Engineer: The target is a bacterial gamma-glutamylcyclotransferase AIG2-like domain-containing protein, with this sequence: MQRLFVYGSLGPGRPNEHLMQKIGGQWQAASLRGRLLEKGWGAGMGFPGLAIDADGEEIHGHVFVSDRLAEHWPALDEFEGSEYRRVATRVTLADGAQVDAYVYALRD

The starting nanobody, numbered sequentially along its chain, is: EVQLVESGGGLVQAGGSLRLSCVASGITSGLDRMAWYRQPPGNERDWVATIVRSYEFEADSVKGRFTVSRDNAKNTLYLQMNSLEPEDTATYYCWDMKRMIWGQGTLVTVSS

Here is the predicted structure of the unmutated complex.
């Protein structure tokens, strides 16, 4: 899968975007259903963690699309750390299309 | 309070080397997600290198010349700069990606 939904500090214009810029890819506005919780290492800095929840609220972010994600998943997993896990989900693009993407969601 | 203090900057001839240090104080969990940036005179800060636990990344402009490393026992991030060029002249800053804090910077001047 060549897509990562980003809702935190890695996003466009956000403090850690340089890591995604080094990977190289394209951003598309997107959303998914879930809850943003005051958990995870970024929460105190204004970057709450995601719990995926089909009955939750609309969480706006961006999908990063890149053929190079496959070679960088281990580094991204290490960046997010043990408080998160990479999971497959469906996200809604700005035009209403639904696509498969990974997301880093809070670990139970 | 967490603080980052860079050191090791100075004047160096083109082709020379410098090793920058960034010492963190007030932390208890180490320097797992760190980066170096630089701000050339009159320009914006540019990303230089990143270390995420065991993974290291460098900007194309410094690849093969600069190496990022850390010593968590000393709470210190390093930037080894080799084969320096006048274009490397900048104030160098460390960035804690997790805590989202900057150091105060150390000036590197490379003369031809």

Analyst: Every structure and binding outcome here is a computational prediction, and none is a laboratory measurement.

Engineer: Would the Y55N variant be a stronger or a weaker candidate for binding the target?

Analyst: Far weaker, the predictions suggest. Tyr55, in the binder's CDR2 loop, lies against Pro74, Ala75 and Glu78 on a target helix. With asparagine there, no reliable binding pose emerges. A short polar amide probably cannot cover the surface that the broad ring does.

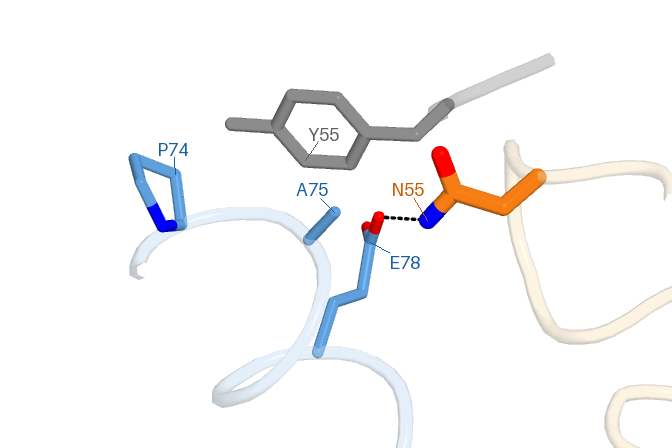
Y55N beside target Pro74, Ala75 and Glu78, with the old side chain gray, the new one orange and target residues blue. Only one of the repeated predictions is pictured each time, with dashes for its possible hydrogen bonds; the discussion ignores those that don't recur across predictions.

Engineer: Characterise the binding outcome of F57G.

Analyst: Predicted binding is severely impaired. Phe57 in CDR2 spans two helical stretches of the target, touching Leu19 and Lys22 in one and His72 and Ala75 in the other. The glycine variant cannot be placed with confidence. Glycine removes the ring and loosens the backbone, and either change could contribute.

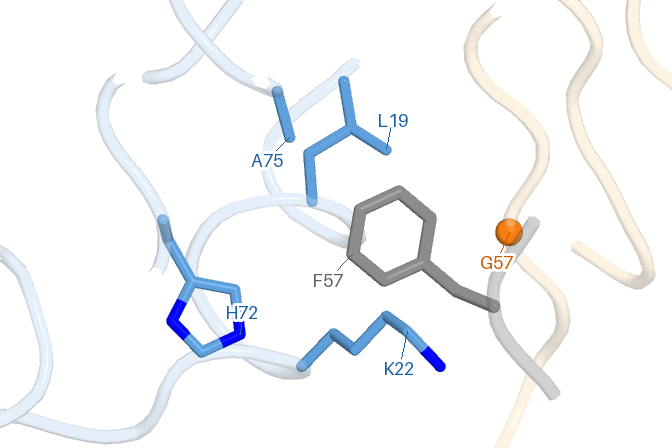
F57G with target Leu19, Lys22, His72 and Ala75.

Engineer: Tell me if A35F+R53I+Y55W+F57Y compromises binding.

Analyst: Yes, badly, according to the prediction, and the pose becomes uncertain. The binder's Ala35, in CDR1, only grazes target His18, while its Arg53 rests on target Glu78. Its Tyr55 and Phe57 cover the helices, and both stay aromatic but grow. The added bulk may crowd the interface, though no single mutation can be blamed.

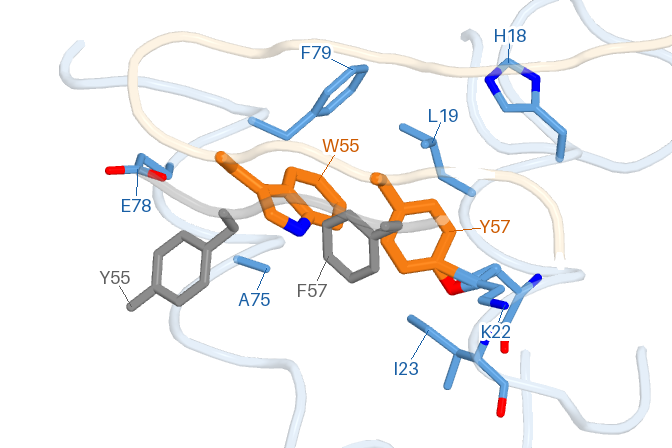
F57Y and Y55W among target residues including Leu19, Lys22, Ala75 and Glu78.

Engineer: Suppose R99K were introduced into the binder. What would happen to its binding?

Analyst: Little change is expected. Arg99 in CDR3 only brushes target Met45, and lysine does the same while keeping a long, positively charged side chain. The starting sequence remains the best design so far.

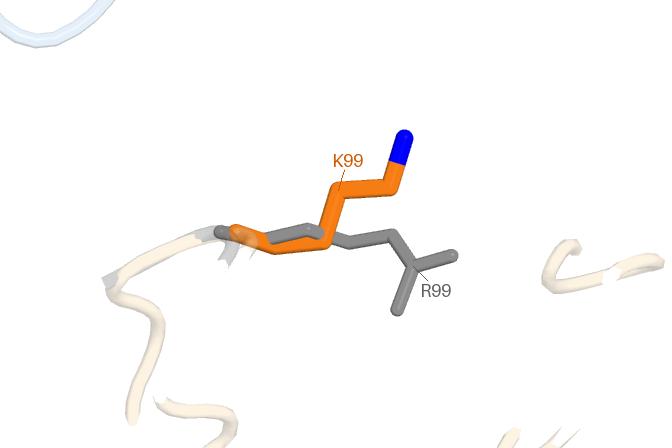
R99K, with no target residue near enough to be drawn.

Engineer: Would Y55T make a stronger or a weaker candidate?

Analyst: A much weaker one, as modelled. The binder gives up its ring against target Pro74, Ala75 and Glu78, and has no dependable pose. Threonine keeps a hydroxyl, but that seems no substitute for tyrosine's reach and flat face.

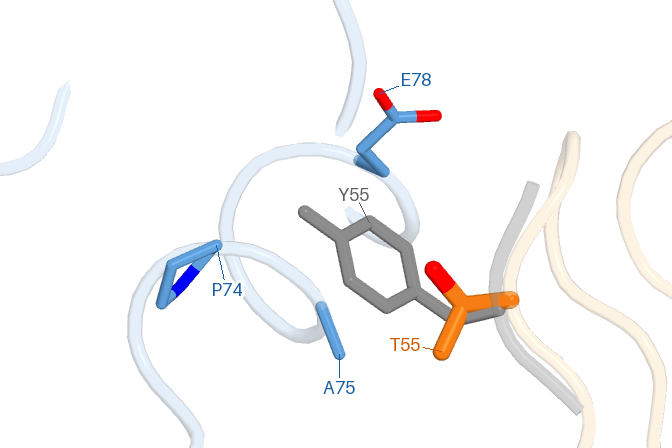
Y55T laid onto the earlier design's pose, beside target Pro74, Ala75 and Glu78.

Engineer: How would you characterise the outcome of R53I alone?

Analyst: Predicted binding improves, making this the best design so far. Isoleucine at this CDR2 position rests on target Glu78 as arginine does, and the binder's neighbouring Ser54 gains backbone and side-chain hydrogen bonds to that glutamate. The branched side chain may settle the loop into a shape that allows those bonds. R53I is carried forward.

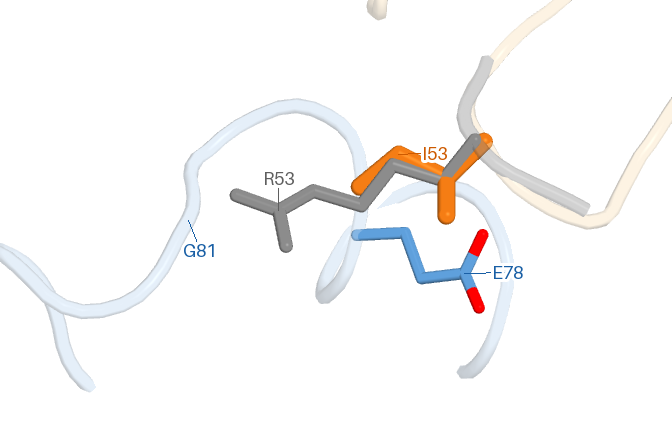
R53I with target Glu78 and Gly81.

Engineer: Does adding R99W compromise binding?

Analyst: Yes, computed binding is far worse. Tryptophan, like the binder's Arg99, makes only glancing contact with target Met45. Elsewhere, binder Arg33 gains contact with target Trp41 and binder Met100 with target Pro15, while binder Tyr37 loses its packing against target His18. These shifts don't clearly explain so large a drop.

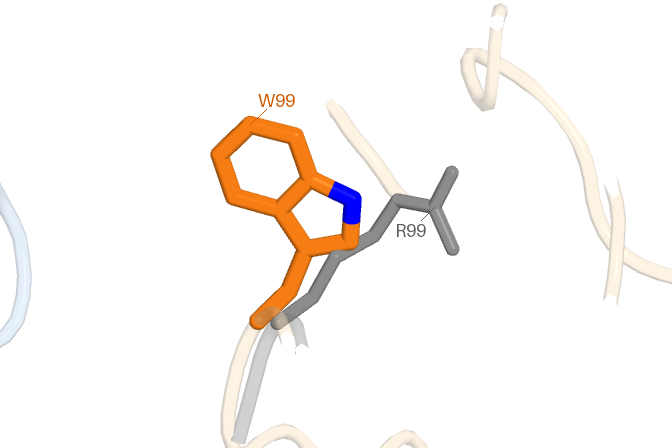
R99W, with no target residue within drawing range.

Engineer: What would happen if M97Q were introduced?

Analyst: Binding is predicted to weaken sharply. Met97 in CDR3 nestles against target Asn16, His18 and Phe79, and its backbone hydrogen-bonds to that asparagine. The glutamine variant has no trustworthy pose. Glutamine is similar in length and offers the same backbone, so the likely problem is a polar amide where a nonpolar side chain meets the target's rings.

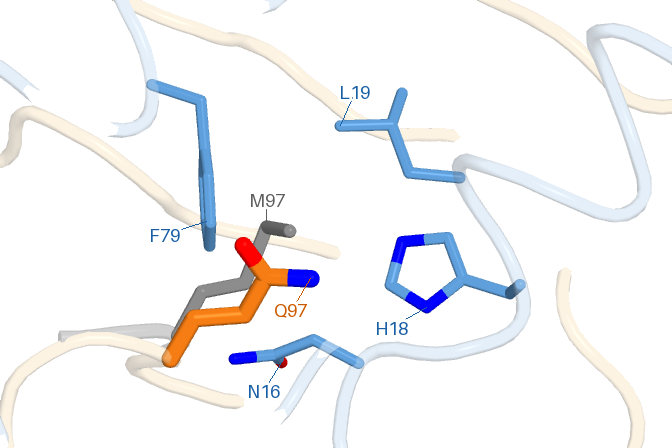
M97Q superimposed on the earlier design's pose, with target Asn16, His18, Leu19 and Phe79.

Engineer: Is Y55G a stronger or a weaker candidate?

Analyst: Far weaker, by prediction. Glycine leaves the binder no side chain to lay across target Pro74, Ala75 and Glu78, and the complex is no longer modelled with confidence. That fits the idea that this patch needs a broad covering surface.

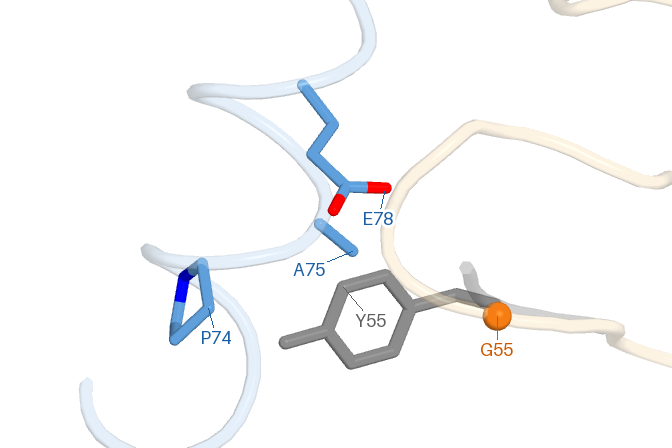
Y55G laid onto the earlier design's pose, next to target Pro74, Ala75 and Glu78.

Engineer: Characterise the binding outcome of R33N+S54Y+Y55F+F57L.

Analyst: Modelled binding is greatly impaired. In CDR1, Asn33 still touches target Phe79 but lacks arginine's hydrogen bonds to the backbone of target Glu78 and Phe79. Binder Tyr54 leans on that glutamate without serine's hydrogen bonds. Binder Phe55 keeps target Pro74 and Ala75 but loses Glu78, and binder Leu57 reaches only target Lys22.

The binder's Lys98 gains packing and a hydrogen bond at target Phe79, but its Lys63 comes close to the like charge of target Lys22. A thinner hold on the helices plausibly explains the result, although the mutations' effects can't be separated.

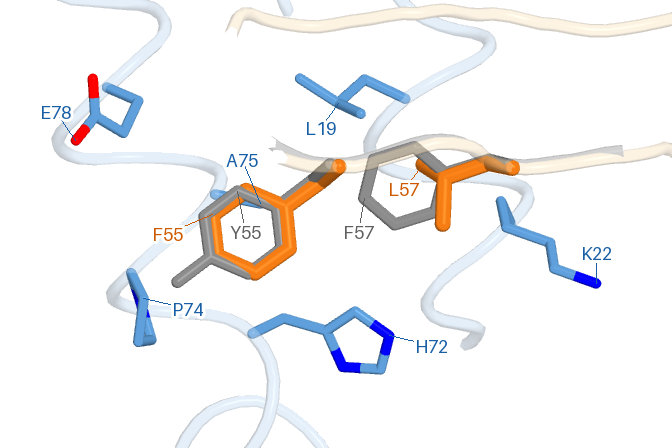
Y55F and F57L with target Leu19, Lys22, His72, Pro74, Ala75 and Glu78.

Engineer: Tell me if I53L compromises binding.

Analyst: It does, heavily, in the prediction. Binder Ile53 sits against target Glu78, whereas the leucine variant finds no convincing pose. The two are isomers, so hydrophobicity alone cannot explain isoleucine's benefit. Shape may matter, but arginine also supports a pose here, and the contacts leave the size of this loss unexplained.

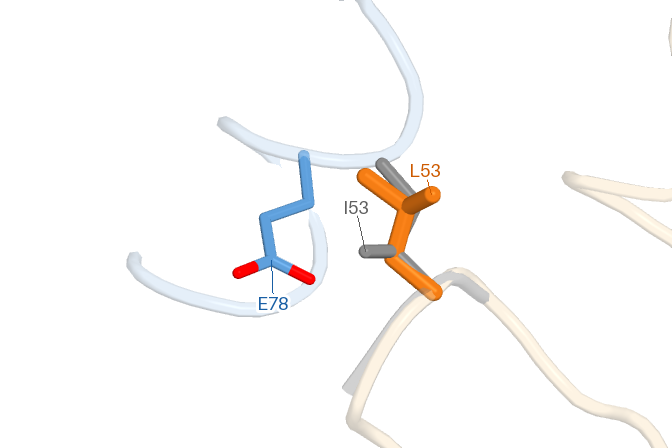
I53L beside target Glu78.

Engineer: Suppose the binder carried E58D. What then?

Analyst: Predicted binding hardly moves. This CDR2 residue hydrogen-bonds to target Lys22 through its backbone both before and after, which is presumably why shortening the side chain matters little. The best design so far keeps Glu58.

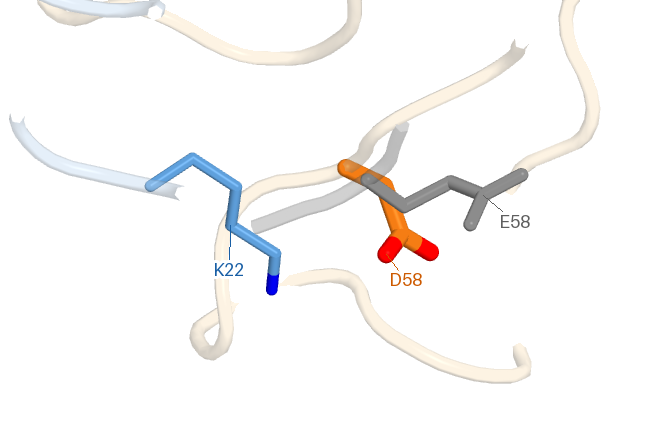
E58D beside target Lys22.

Engineer: Would V52I+S54N+W95I+M100V be stronger or weaker?

Analyst: Much weaker, as computed, with no reliable pose. In the binder's CDR2, Val52 touches target Glu78 and Phe79, and Ser54 hydrogen-bonds to that glutamate. In its CDR3, Trp95 lies on target Pro15 and hydrogen-bonds to target Asn16, while Met100 meets target Met45 and Phe47. Isoleucine cannot replace tryptophan's ring or side-chain hydrogen-bond donor, and valine has less reach than methionine, but any of the mutations could contribute.

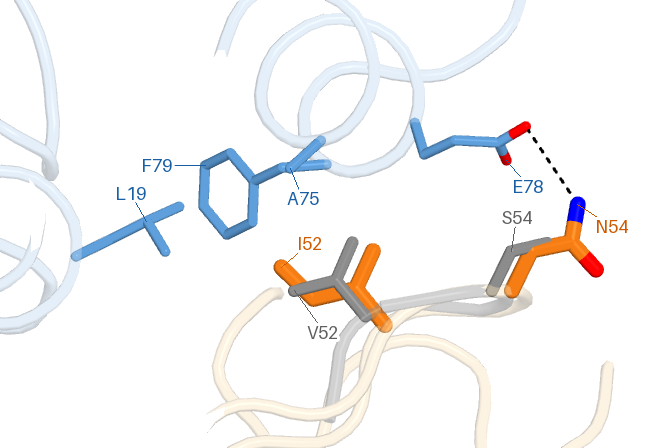
V52I and S54N with target Leu19, Ala75, Glu78 and Phe79.

Engineer: What is the binding outcome of Y55D?

Analyst: A large predicted loss. The binder's ring over target Pro74, Ala75 and Glu78 is gone, and its placement becomes uncertain. Aspartate might also repel that glutamate, though small neutral replacements fare badly too, so charge need not be the cause.

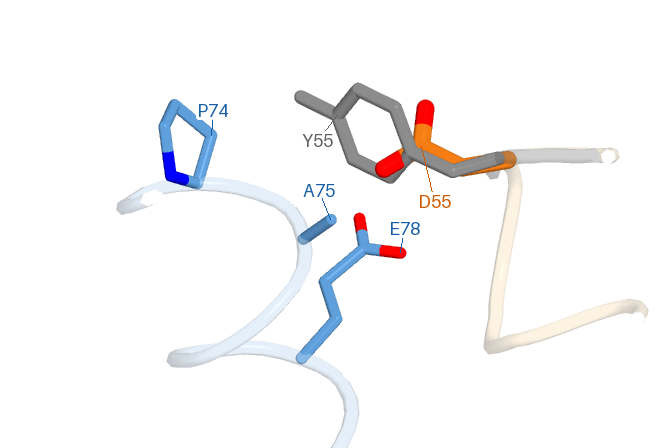
Y55D superimposed on the earlier design's pose, with target Pro74, Ala75 and Glu78.

Engineer: Does Y55R compromise binding?

Analyst: Yes, it is expected to be far weaker, and no clear pose emerges. Arginine is long and could in principle pair with target Glu78, yet it apparently cannot replace tyrosine's fit over target Pro74 and Ala75. The missing aromatic ring is the common thread among these single mutations.

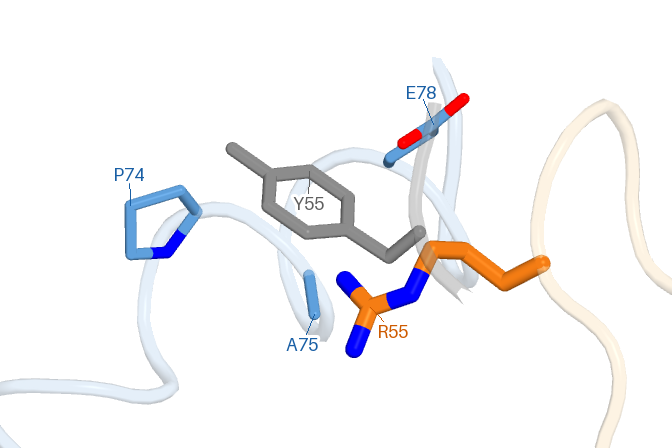
Y55R near target Pro74, Ala75 and Glu78.

Engineer: Suppose K98R were introduced. What would happen to binding?

Analyst: It is predicted to improve. Arg98 in CDR3 keeps lysine's contact with target Trp41, and binder Met100 gains contact with target Pro15. Arginine retains the positive charge in a flat guanidinium group, which may lie better against the tryptophan ring. The best design so far now carries R53I+K98R.

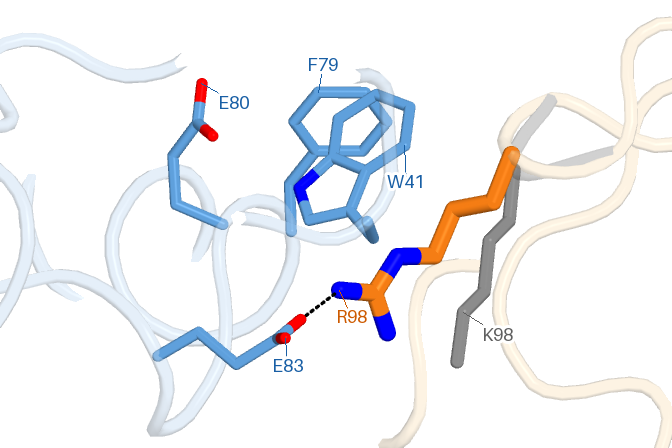
K98R with target Trp41, Phe79, Glu80 and Glu83.

Engineer: Would V52I+I53R+E58D+M100L be a stronger or a weaker candidate?

Analyst: Stronger, the prediction says, and it becomes the best design so far. Binder Ile52 keeps valine's contacts with target Glu78 and Phe79 and also reaches target Leu19. The restored Arg53 forms a salt bridge with target Glu78, while binder Ser54 loses its hydrogen bonds there. Binder Asp58 keeps the backbone bond to target Lys22.

Binder Leu100 stays against target Met45 and Phe47 but lets go of Pro15, and binder Arg98 gains contact with target Phe79. Fuller packing and the charge pair may outweigh the losses, but the credit belongs to the combination.

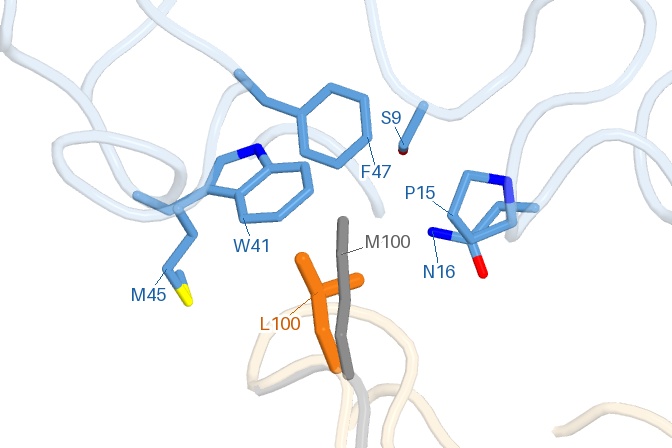
M100L with target Ser9, Pro15, Asn16, Trp41, Met45 and Phe47.

Engineer: Characterise the outcome of R33I+T50K+R98K+L100Q.

Analyst: Predicted binding is severely impaired, and the pose is unresolved. Isoleucine cannot make binder Arg33's side-chain hydrogen bonds to the backbone of target Glu78 and Phe79. A long, charged lysine replaces binder Thr50, which hydrogen-bonds to target His18.

The binder also gives up Arg98, which in the best design so far touches target Trp41 and Phe79 and forms a salt bridge with target Glu83. Its Leu100, against target Met45 and Phe47, turns polar. Each change is a plausible cost, and none is isolated here.

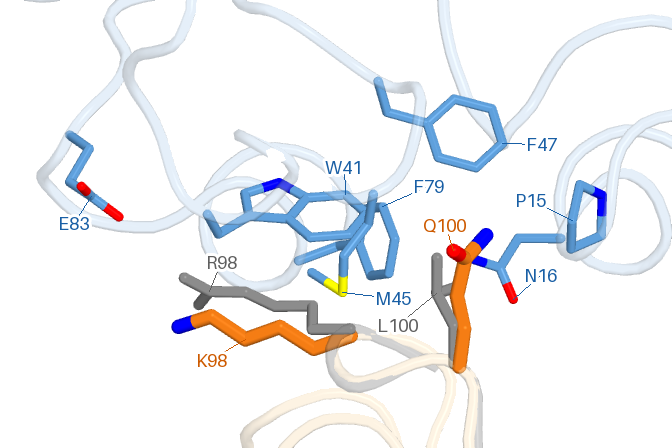
R98K and L100Q laid onto the earlier design's pose, with target residues including Trp41, Met45, Phe47, Phe79 and Glu83.

Engineer: Tell me if D58Y compromises binding.

Analyst: No, modelled binding is about the same. Binder Tyr58 makes the same backbone hydrogen bond to target Lys22 despite its very different size and charge, suggesting that the side chain contributes little. Asp58 stays.

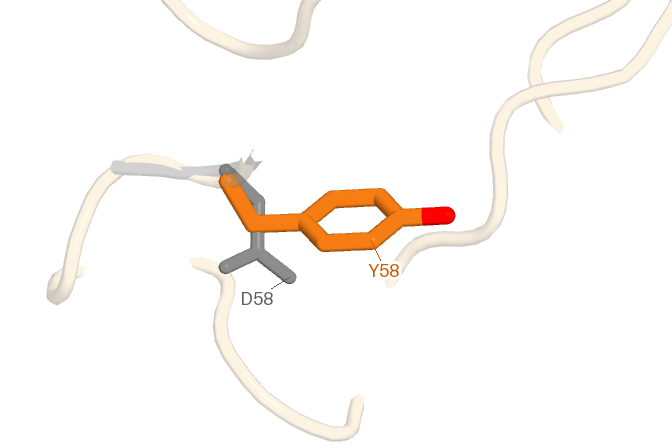
D58Y, with no target residue close enough to be drawn.

Engineer: Which design is the best overall?

Analyst: The one carrying V52I+E58D+K98R+M100L, with position 53 back at its original arginine. It is predicted to bind far better than the start, and its interface is modelled with confidence. Its sequence is: EVQLVESGGGLVQAGGSLRLSCVASGITSGLDRMAWYRQPPGNERDWVATIIRSYEFDADSVKGRFTVSRDNAKNTLYLQMNSLEPEDTATYYCWDMRRLIWGQGTLVTVSS

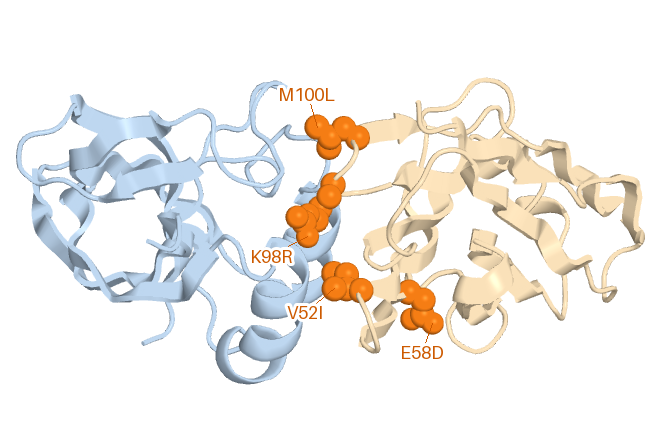
The whole final complex, with the target pale blue, the binder pale orange and the side chains that differ from the start as orange spheres.

Engineer: What does this target want from a binder?

Analyst: The predictions favor aromatic cover for its helices: binder Tyr55 over target Pro74, Ala75 and Glu78, and binder Phe57 against target Leu19, Lys22 and Ala75. Beside them, the best design has a branched hydrophobic Ile52 reaching target Leu19 and Phe79. In CDR3 they favor nonpolar surfaces, with Met97 against target His18 and Phe79, and leucine or methionine at 100 against target Met45 and Phe47. Binder Trp95 adds contacts with target Pro15 and Asn16, though the evidence for positions 52, 95 and 100 comes only from combined mutations.

Polar contacts surround that packing. Arginine is preferred to lysine at binder position 98, by target Trp41 and Glu83. Target Glu78 takes either a salt bridge from binder Arg53 or hydrogen bonds from binder Ser54 when Ile53 is present. The best design also keeps Arg33 bonded to the target's backbone, Tyr37, Trp47 and Thr50 bonded to target His18, and Asp60 paired with target Lys22.

Binder position 58 accepts glutamate, aspartate or tyrosine, and 99 accepts arginine or lysine. The predictions argue against small or charged residues at 55, glycine at 57, glutamine at 97, leucine at 53 and tryptophan at 99. Those last two show that neither a conservative swap nor a marginal contact makes a mutation safe.